Mutations in a minibinder designed against a thioesterase

The target was 1,4-dihydroxy-2-naphthoyl-CoA hydrolase from Thermaceae.

Target sequence: MVSFFPVEGFPVVVPIQVRFRDLDALGHVNNAVYLTYLEVARAAYFSRLEPDWVGKGHFILARAEVDFLRPILLQDPVEVGVRVVRLGRSSFDMEYLVLAAGEEAARGKTVQVWLEGGRPAPLPQEVRARIAAVEGRPL

Starting binder sequence: EDAFAEFFSPREVERLMREAIEFASQALRRLGLGGRQRIRVYARDVLEMRRRGREPTASVRLRQ

A model of the two together, with the target as the first chain:
Amino acid sequence: MVSFFPVEGFPVVVPIQVRFRDLDALGHVNNAVYLTYLEVARAAYFSRLEPDWVGKGHFILARAEVDFLRPILLQDPVEVGVRVVRLGRSSFDMEYLVLAAGEEAARGKTVQVWLEGGRPAPLPQEVRARIAAVEGRPL
Amino acid sequence: EDAFAEFFSPREVERLMREAIEFASQALRRLGLGGRQRIRVYARDVLEMRRRGREPTASVRLRQ
């Protein structure tokens, strides 16, 4: 059954417009493009933390992992749910669920490292608090 | 995460990770192993391969 309700357990869910240029020769979204979809969701999450954060704070993606479960087609409505599941000293872990036509098409995990002056630095307490507020629980 | 390379850029790291996934996916297709899969990429590995002028690398596990 295709659900019309929000994706449970994910405080941020974004729609993705699949573009013709996203497809490989088989008419499927190219695996590398899934990281772009995760990036869009991650950016939306960060906008919830600080509306003007884009261009002010920097972090680096230290690790990305994607489980590719089923192909995504041009006409599929696509949504990506994103959440933070763990806060480390200078890093935080995000999880993603990619839905295509209501079915799980991929799952993702990323680790981001907070940067100050281009170098890893502890996550500021304000950032930690804002993430906990978005998640609705202490982390 | 120990110090990242002195020449890293967050945008460039993400681009290199996408390239590593693309390379791994092409290799799997050539071997006929294009089913369900898990692909994992680390910033340290893609930056090291870039510094050496080699193709980006990723770890792959086929899912049952």

All structures and effects described here were computed from a model and remain unverified by experiment.

The Phe8→Leu, Ile39→Leu variant was predicted to bind less tightly than the starting design, which remained the current lead. Loop position 8 lost its faint contact with target Ile60, while strand position 39 kept its backbone hydrogen bond to target Val66 and its packing against Phe68. Neither mutation could be blamed individually.

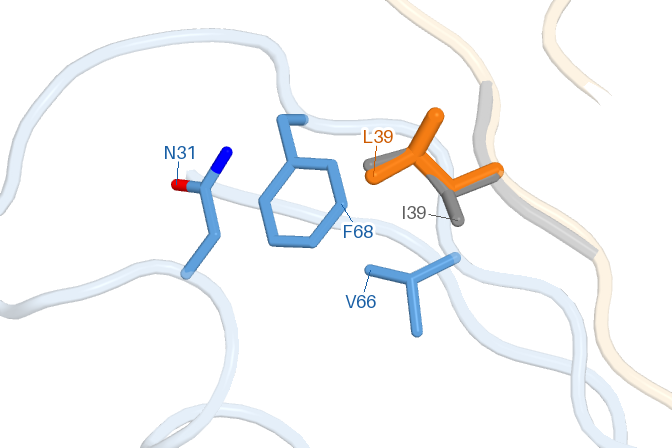
Ile39→Leu beside target Asn31, Val66 and Phe68, with the old side chain gray, the new one orange and target residues blue. Dashes in these pictures mark polar contacts in a single prediction; the description keeps to bonds found in a majority of the models.

Glu14→Arg with Ile39→Phe gave a large loss in computed affinity. In the first helix, Glu14 had formed a salt bridge with target Arg42, which arginine might repel, and phenylalanine might crowd target Phe68. The variant could not be placed reliably, so both explanations were conjectural.

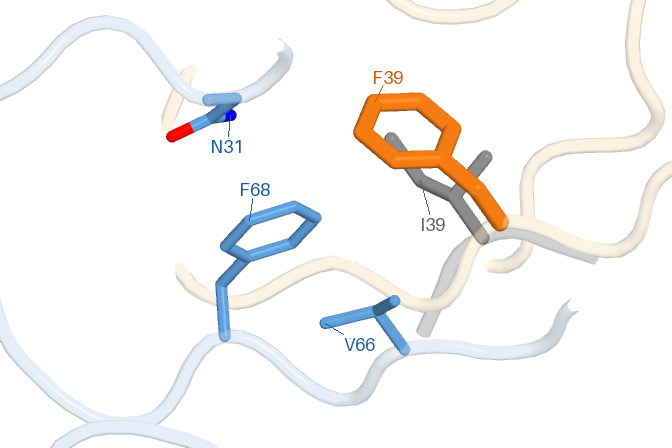
Ile39→Phe beside target Asn31, Val66 and Phe68.

When Ala5→Met was introduced, predicted binding held steady. Alanine, in the N-terminal loop, had no lasting contact, whereas methionine reached target Ile60, and binder Glu6 gained a salt bridge to target Arg119. These additions brought no evident benefit, and the mutation was not kept.

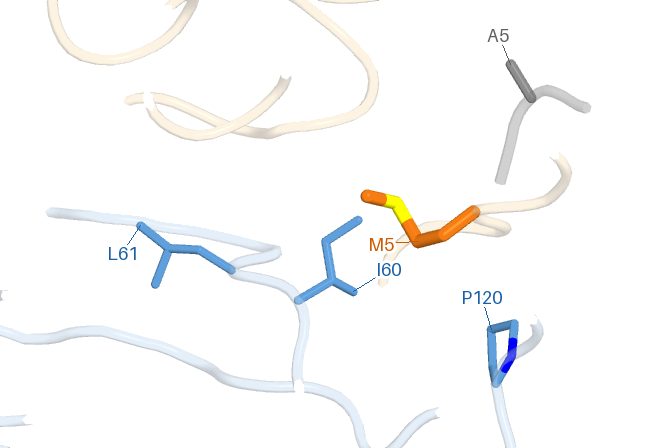
Ala5→Met near target Ile60, Leu61 and Pro120, with the old binder superimposed on the new pose.

The Tyr42→Asp, Gln64→Arg variant was expected to bind about as well as the current lead. Like tyrosine, the strand aspartate lay against target Arg63, and it added a salt bridge there, but binder Arg38 lost its bridge to target Glu65, perhaps cancelling the gain. The binder's terminal residue 64 stayed uninvolved.

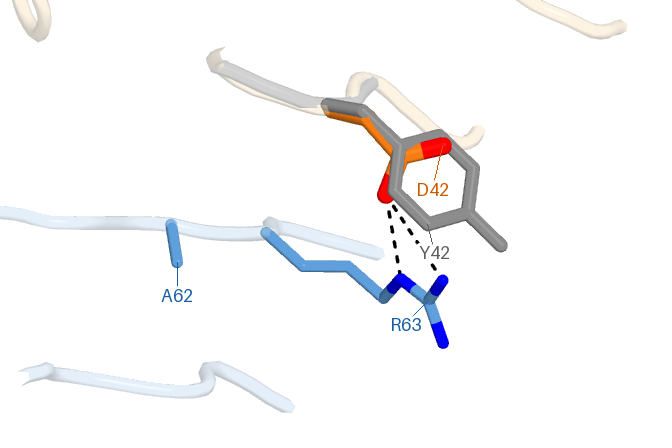
Tyr42→Asp beside target Ala62 and Arg63.

Arg40→Asp with Val41→Tyr produced a steep fall in modelled affinity, leaving no trustworthy structure of the complex. In the binder's strand, Arg40 had formed a salt bridge with target Glu65, and Val41 a backbone hydrogen bond with target Ala64. Aspartate may have repelled Glu65, or the bulky tyrosine may have disrupted strand pairing.

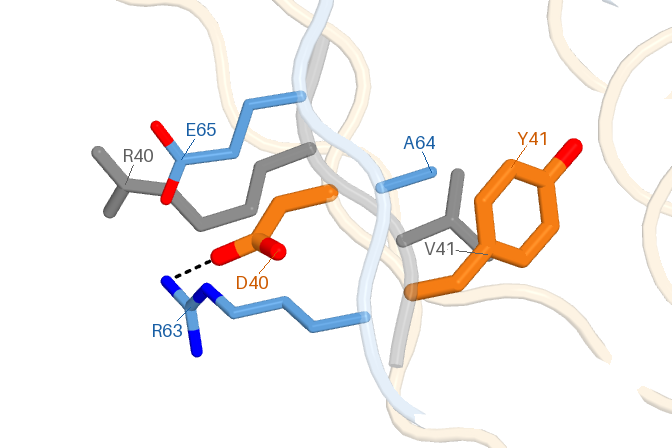
Arg40→Asp and Val41→Tyr beside target Arg63, Ala64 and Glu65.

Introducing Arg36→Leu loosened predicted binding. In the loop preceding the binder's strand, leucine still rested on target Leu69 but could not donate the hydrogen bond that arginine had made to that residue's backbone, a possible contributor to the loss in this background.

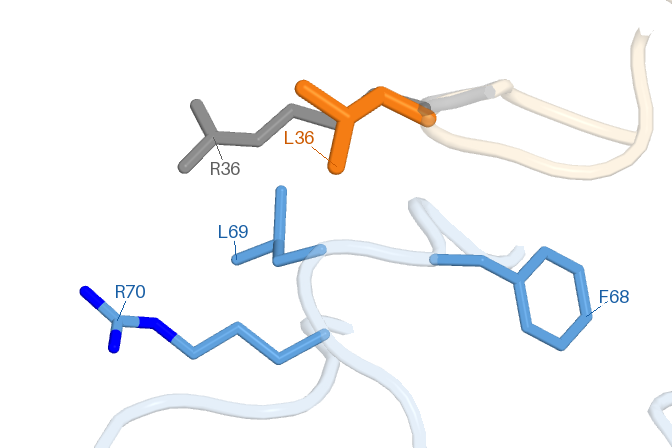
Arg36→Leu beside target Phe68, Leu69 and Arg70.

The Phe4→Val, Val13→Tyr variant was predicted to bind far less tightly than the current lead. Loop residue Phe4 had lain against target Val113 and Pro120, and helical Val13 against target Ile60. Shrinking one or enlarging the other could have spoiled this nonpolar fit, but the variant's placement was too uncertain to tell.

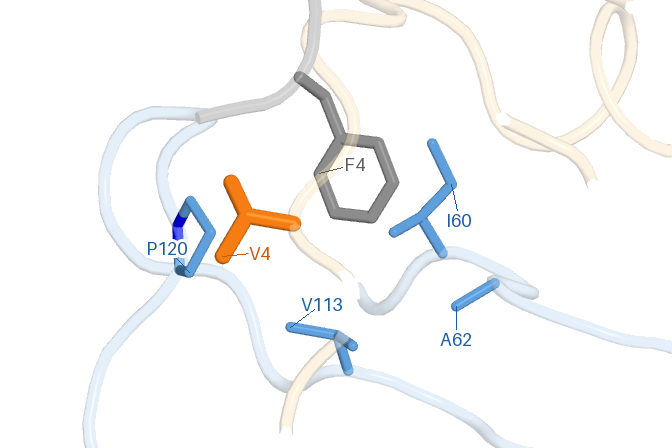
Phe4→Val near target Ile60, Val113 and Pro120, with the variant superimposed on the earlier pose.

Arg40→Asn, modelled against the target, gave no appreciable change in affinity. This strand position gave up its salt bridge to target Glu65, but a hydrogen bond to target Arg63 replaced the close approach of two positive charges. Binder Met17 also gained contact with target Ala64. These effects apparently balanced.

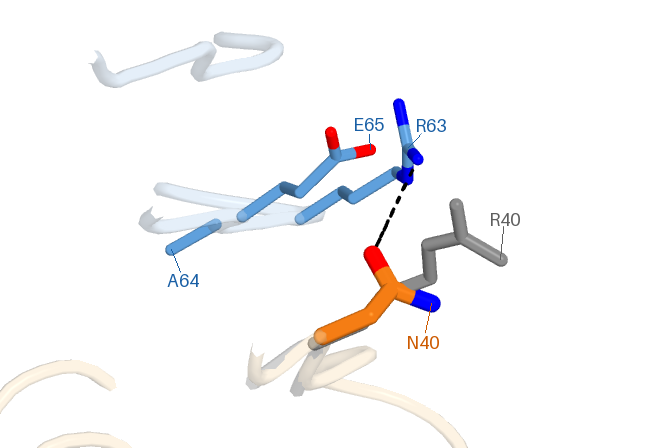
Arg40→Asn beside target Arg63, Ala64 and Glu65.

When Phe8→Ile and Arg36→Pro were introduced together, predicted binding tightened, and this variant became the current lead. The contacts did not explain the gain. Position 8 no longer grazed target Ile60, and binder Arg40 stopped packing against target Arg63. Proline lacked the hydrogen bond to target Leu69, only brushing it and Phe68. It may have stiffened the loop, but neither mutation was tested alone.

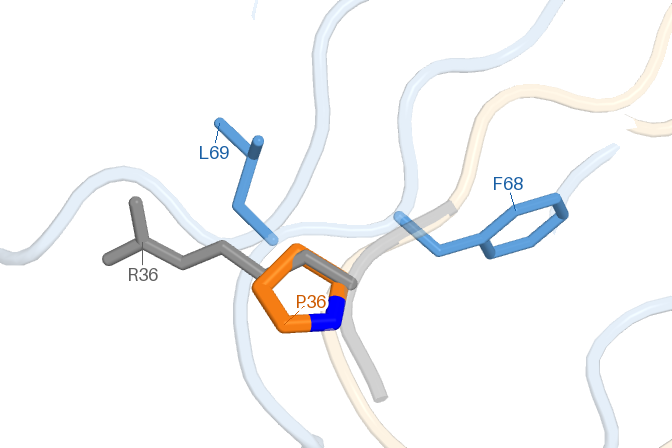
Arg36→Pro beside target Phe68 and Leu69.

The Arg40→His variant was expected to bind less tightly than this new lead. Histidine exchanged the salt bridge with target Glu65 for hydrogen bonds to target Arg63 and Glu65. Neighbouring binder Val41 lost its packing against target Ala64, suggesting that the ring disturbed the fit between the strands.

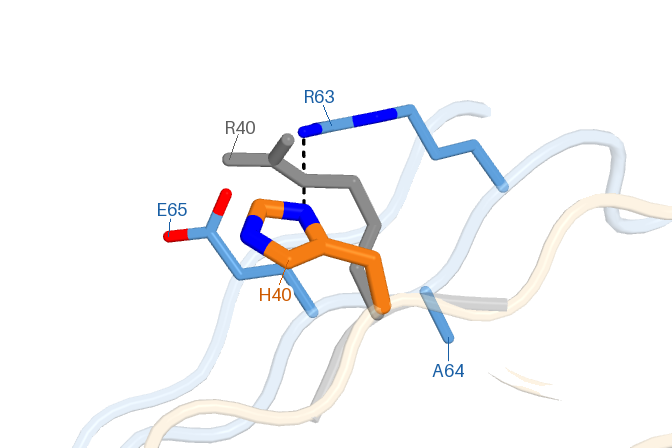
Arg40→His beside target Arg63, Ala64 and Glu65.

Ile21→Val with Pro36→Arg left computed affinity essentially unchanged. Valine preserved the helix's contacts with target Asn31, Ala32 and Leu35, although binder Arg18 lost touch with Ala32. The restored arginine lay against target Leu69, and binder Arg40 again met target Arg63. Proline thus seemed dispensable in this combination, though the current lead retained it.

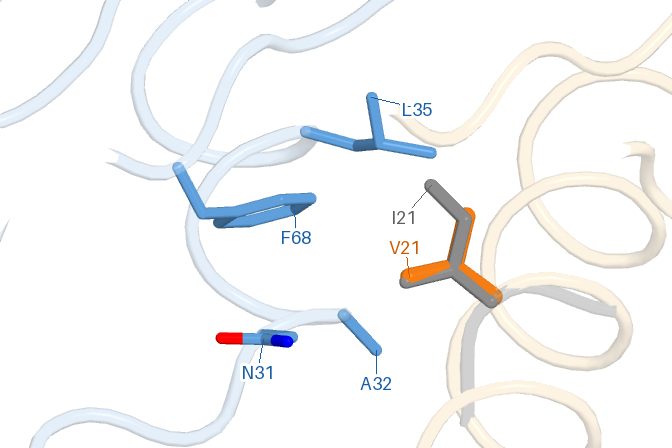
Ile21→Val beside target Asn31, Ala32, Leu35 and Phe68.

Introducing Val13→Tyr and Val41→Tyr greatly loosened predicted binding, and no dependable binding arrangement emerged. The valines had fitted against target Ile60 and Ala64, respectively. Each tyrosine had now appeared in two severely weakened variants, consistent with limited room at these sites, though neither was examined in isolation.

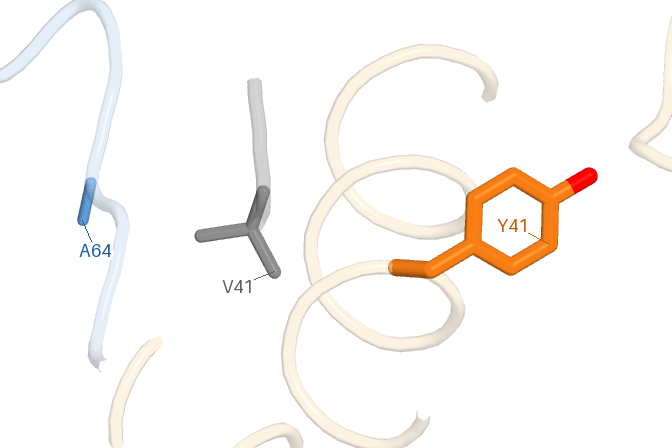
Val41→Tyr beside target Ala64, with the variant superimposed on the earlier pose.

The Arg40→Thr variant was predicted to bind more tightly than the current lead and replaced it. Threonine sacrificed the salt bridge to target Glu65 but settled against target Arg63 without charge repulsion. Since asparagine and histidine had not helped, removing the charge seemed insufficient, and the preference of β-branched threonine for strands may have mattered.

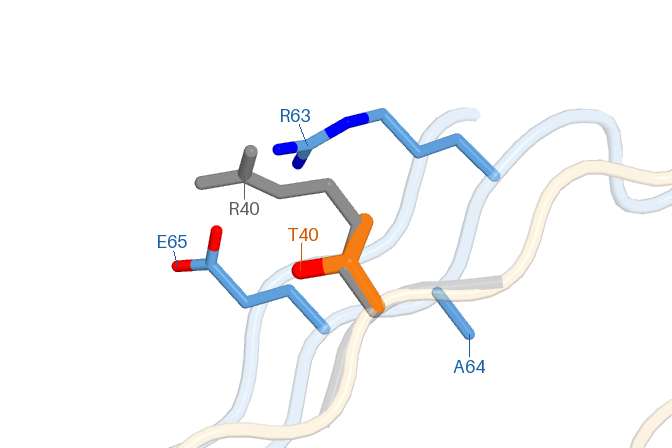
Arg40→Thr beside target Arg63, Ala64 and Glu65.

Ala5→Met, assessed in this new background, again gave no real change in modelled affinity. Alanine had only skimmed target Arg119, whereas methionine lay on target Ile60. Extra nonpolar contact from this loop appeared to be worth little.

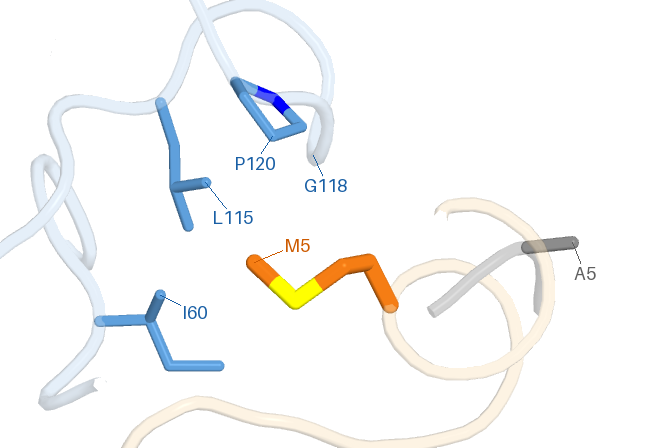
Ala5→Met near target Ile60, Leu115 and Pro120, with the old binder superimposed on the new pose.

When Ile8→Leu and Pro10→Met were introduced, predicted binding weakened. Position 8 still had no persistent contact, and methionine, like proline, met target Phe59 and Ile60, so the contacts offered no explanation. Proline may have helped to shape the start of the helix, although leucine at position 8 had also featured in an earlier loss.

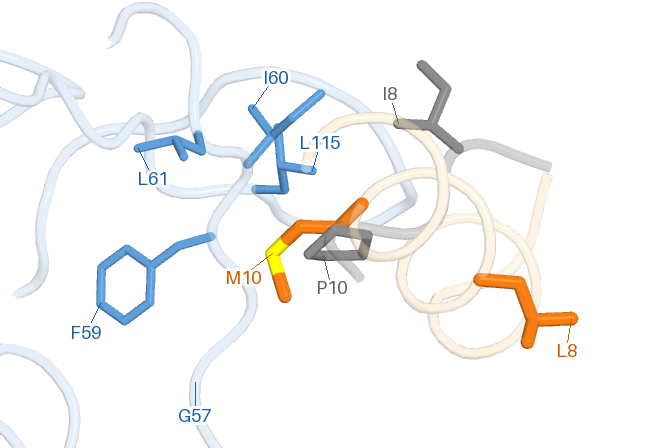
Pro10→Met and Ile8→Leu near target Gly57, Phe59 and Ile60.

The Ser25→Asn variant was expected to bind less tightly than the current lead. At this helical position, both side chains touched target Asn31 and hydrogen-bonded to it. The unchanged contacts left the cause unclear, though the smaller serine may have fitted more comfortably.

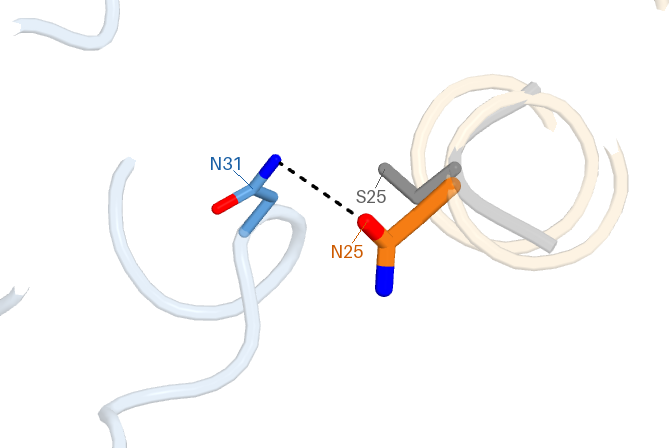
Ser25→Asn beside target Asn31.

Arg63→Leu, in the binder's C-terminal loop, brought a gain in computed affinity and was carried into the current lead. A salt bridge with target Asp67 gave way to packing against the same residue. Surface salt bridges often contribute little once the costs of shedding water and immobilising a long side chain are paid, which may have favored leucine.

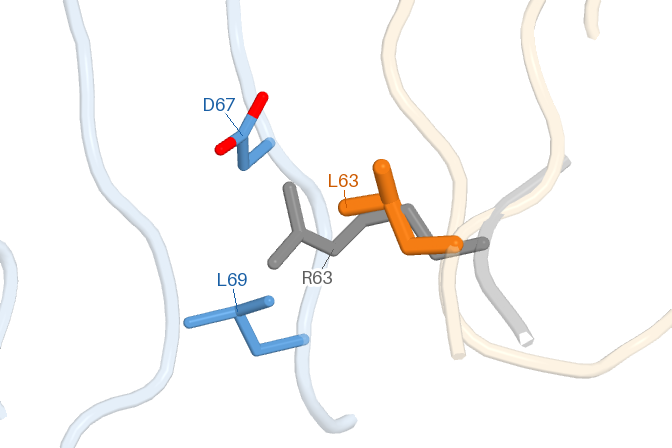
Binder Arg63→Leu beside target Asp67 and Leu69.

Introducing Phe4→Trp left predicted binding steady, and the mutation was not adopted. In the current lead, Phe4 no longer had a stable partner on the target. Tryptophan reached target Ile60, but as with methionine at position 5, this contact gave no evident advantage.

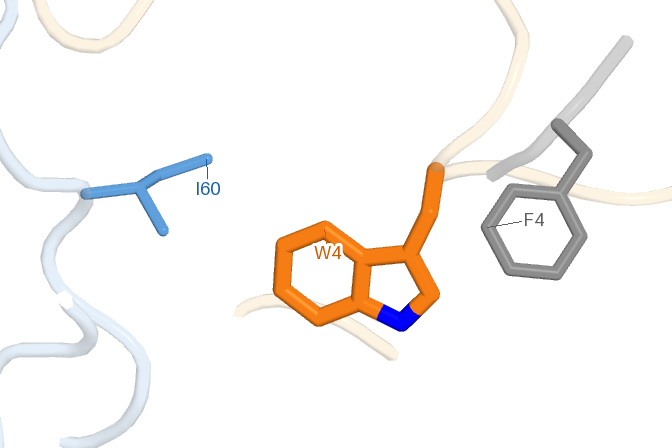
Phe4→Trp beside target Ile60.

The best design overall carried Phe8→Ile, Arg36→Pro, Arg40→Thr and Arg63→Leu. It was predicted to bind far more tightly than the starting design, and its interface was modelled with confidence.

Final binder sequence: EDAFAEFISPREVERLMREAIEFASQALRRLGLGGPQRITVYARDVLEMRRRGREPTASVRLLQ

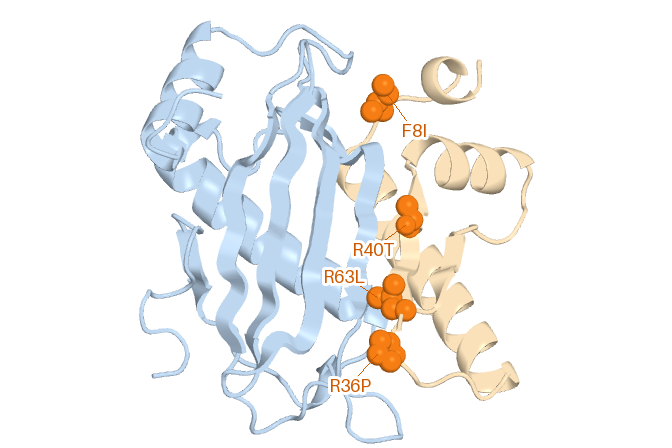
The final complex, with the target pale blue, the binder pale orange and the mutated side chains as orange spheres.

The predictions favored a binder that paired with the target's strand, using the backbones of Gln37, Ile39, Val41 and Ala43 to bond with target Phe68, Val66, Ala64 and Ala62, while cationic Arg38 bridged target Glu65 and Asp67. On the binder's helix, nonpolar Pro10, Val13 and Met17 covered the region around target Ile60 and Leu61, and Ile21 met target Ala32 and Leu35. Acidic Glu14 paired with target Arg42, and small, polar Ser25 with target Asn31.

Among the binder substitutions, the predictions preferred threonine at 40, leucine at 63, and isoleucine at 8 combined with proline at 36. They disfavored leucine at 36, histidine at 40 and asparagine at 25, and gave no reward for reaching target Ile60 from positions 4 or 5. The largest predicted losses came from paired mutations that put an aromatic ring at 13, 39 or 41, sometimes alongside a charge reversal at 14 or 40, suggesting that those three sites were best served by compact, β-branched side chains.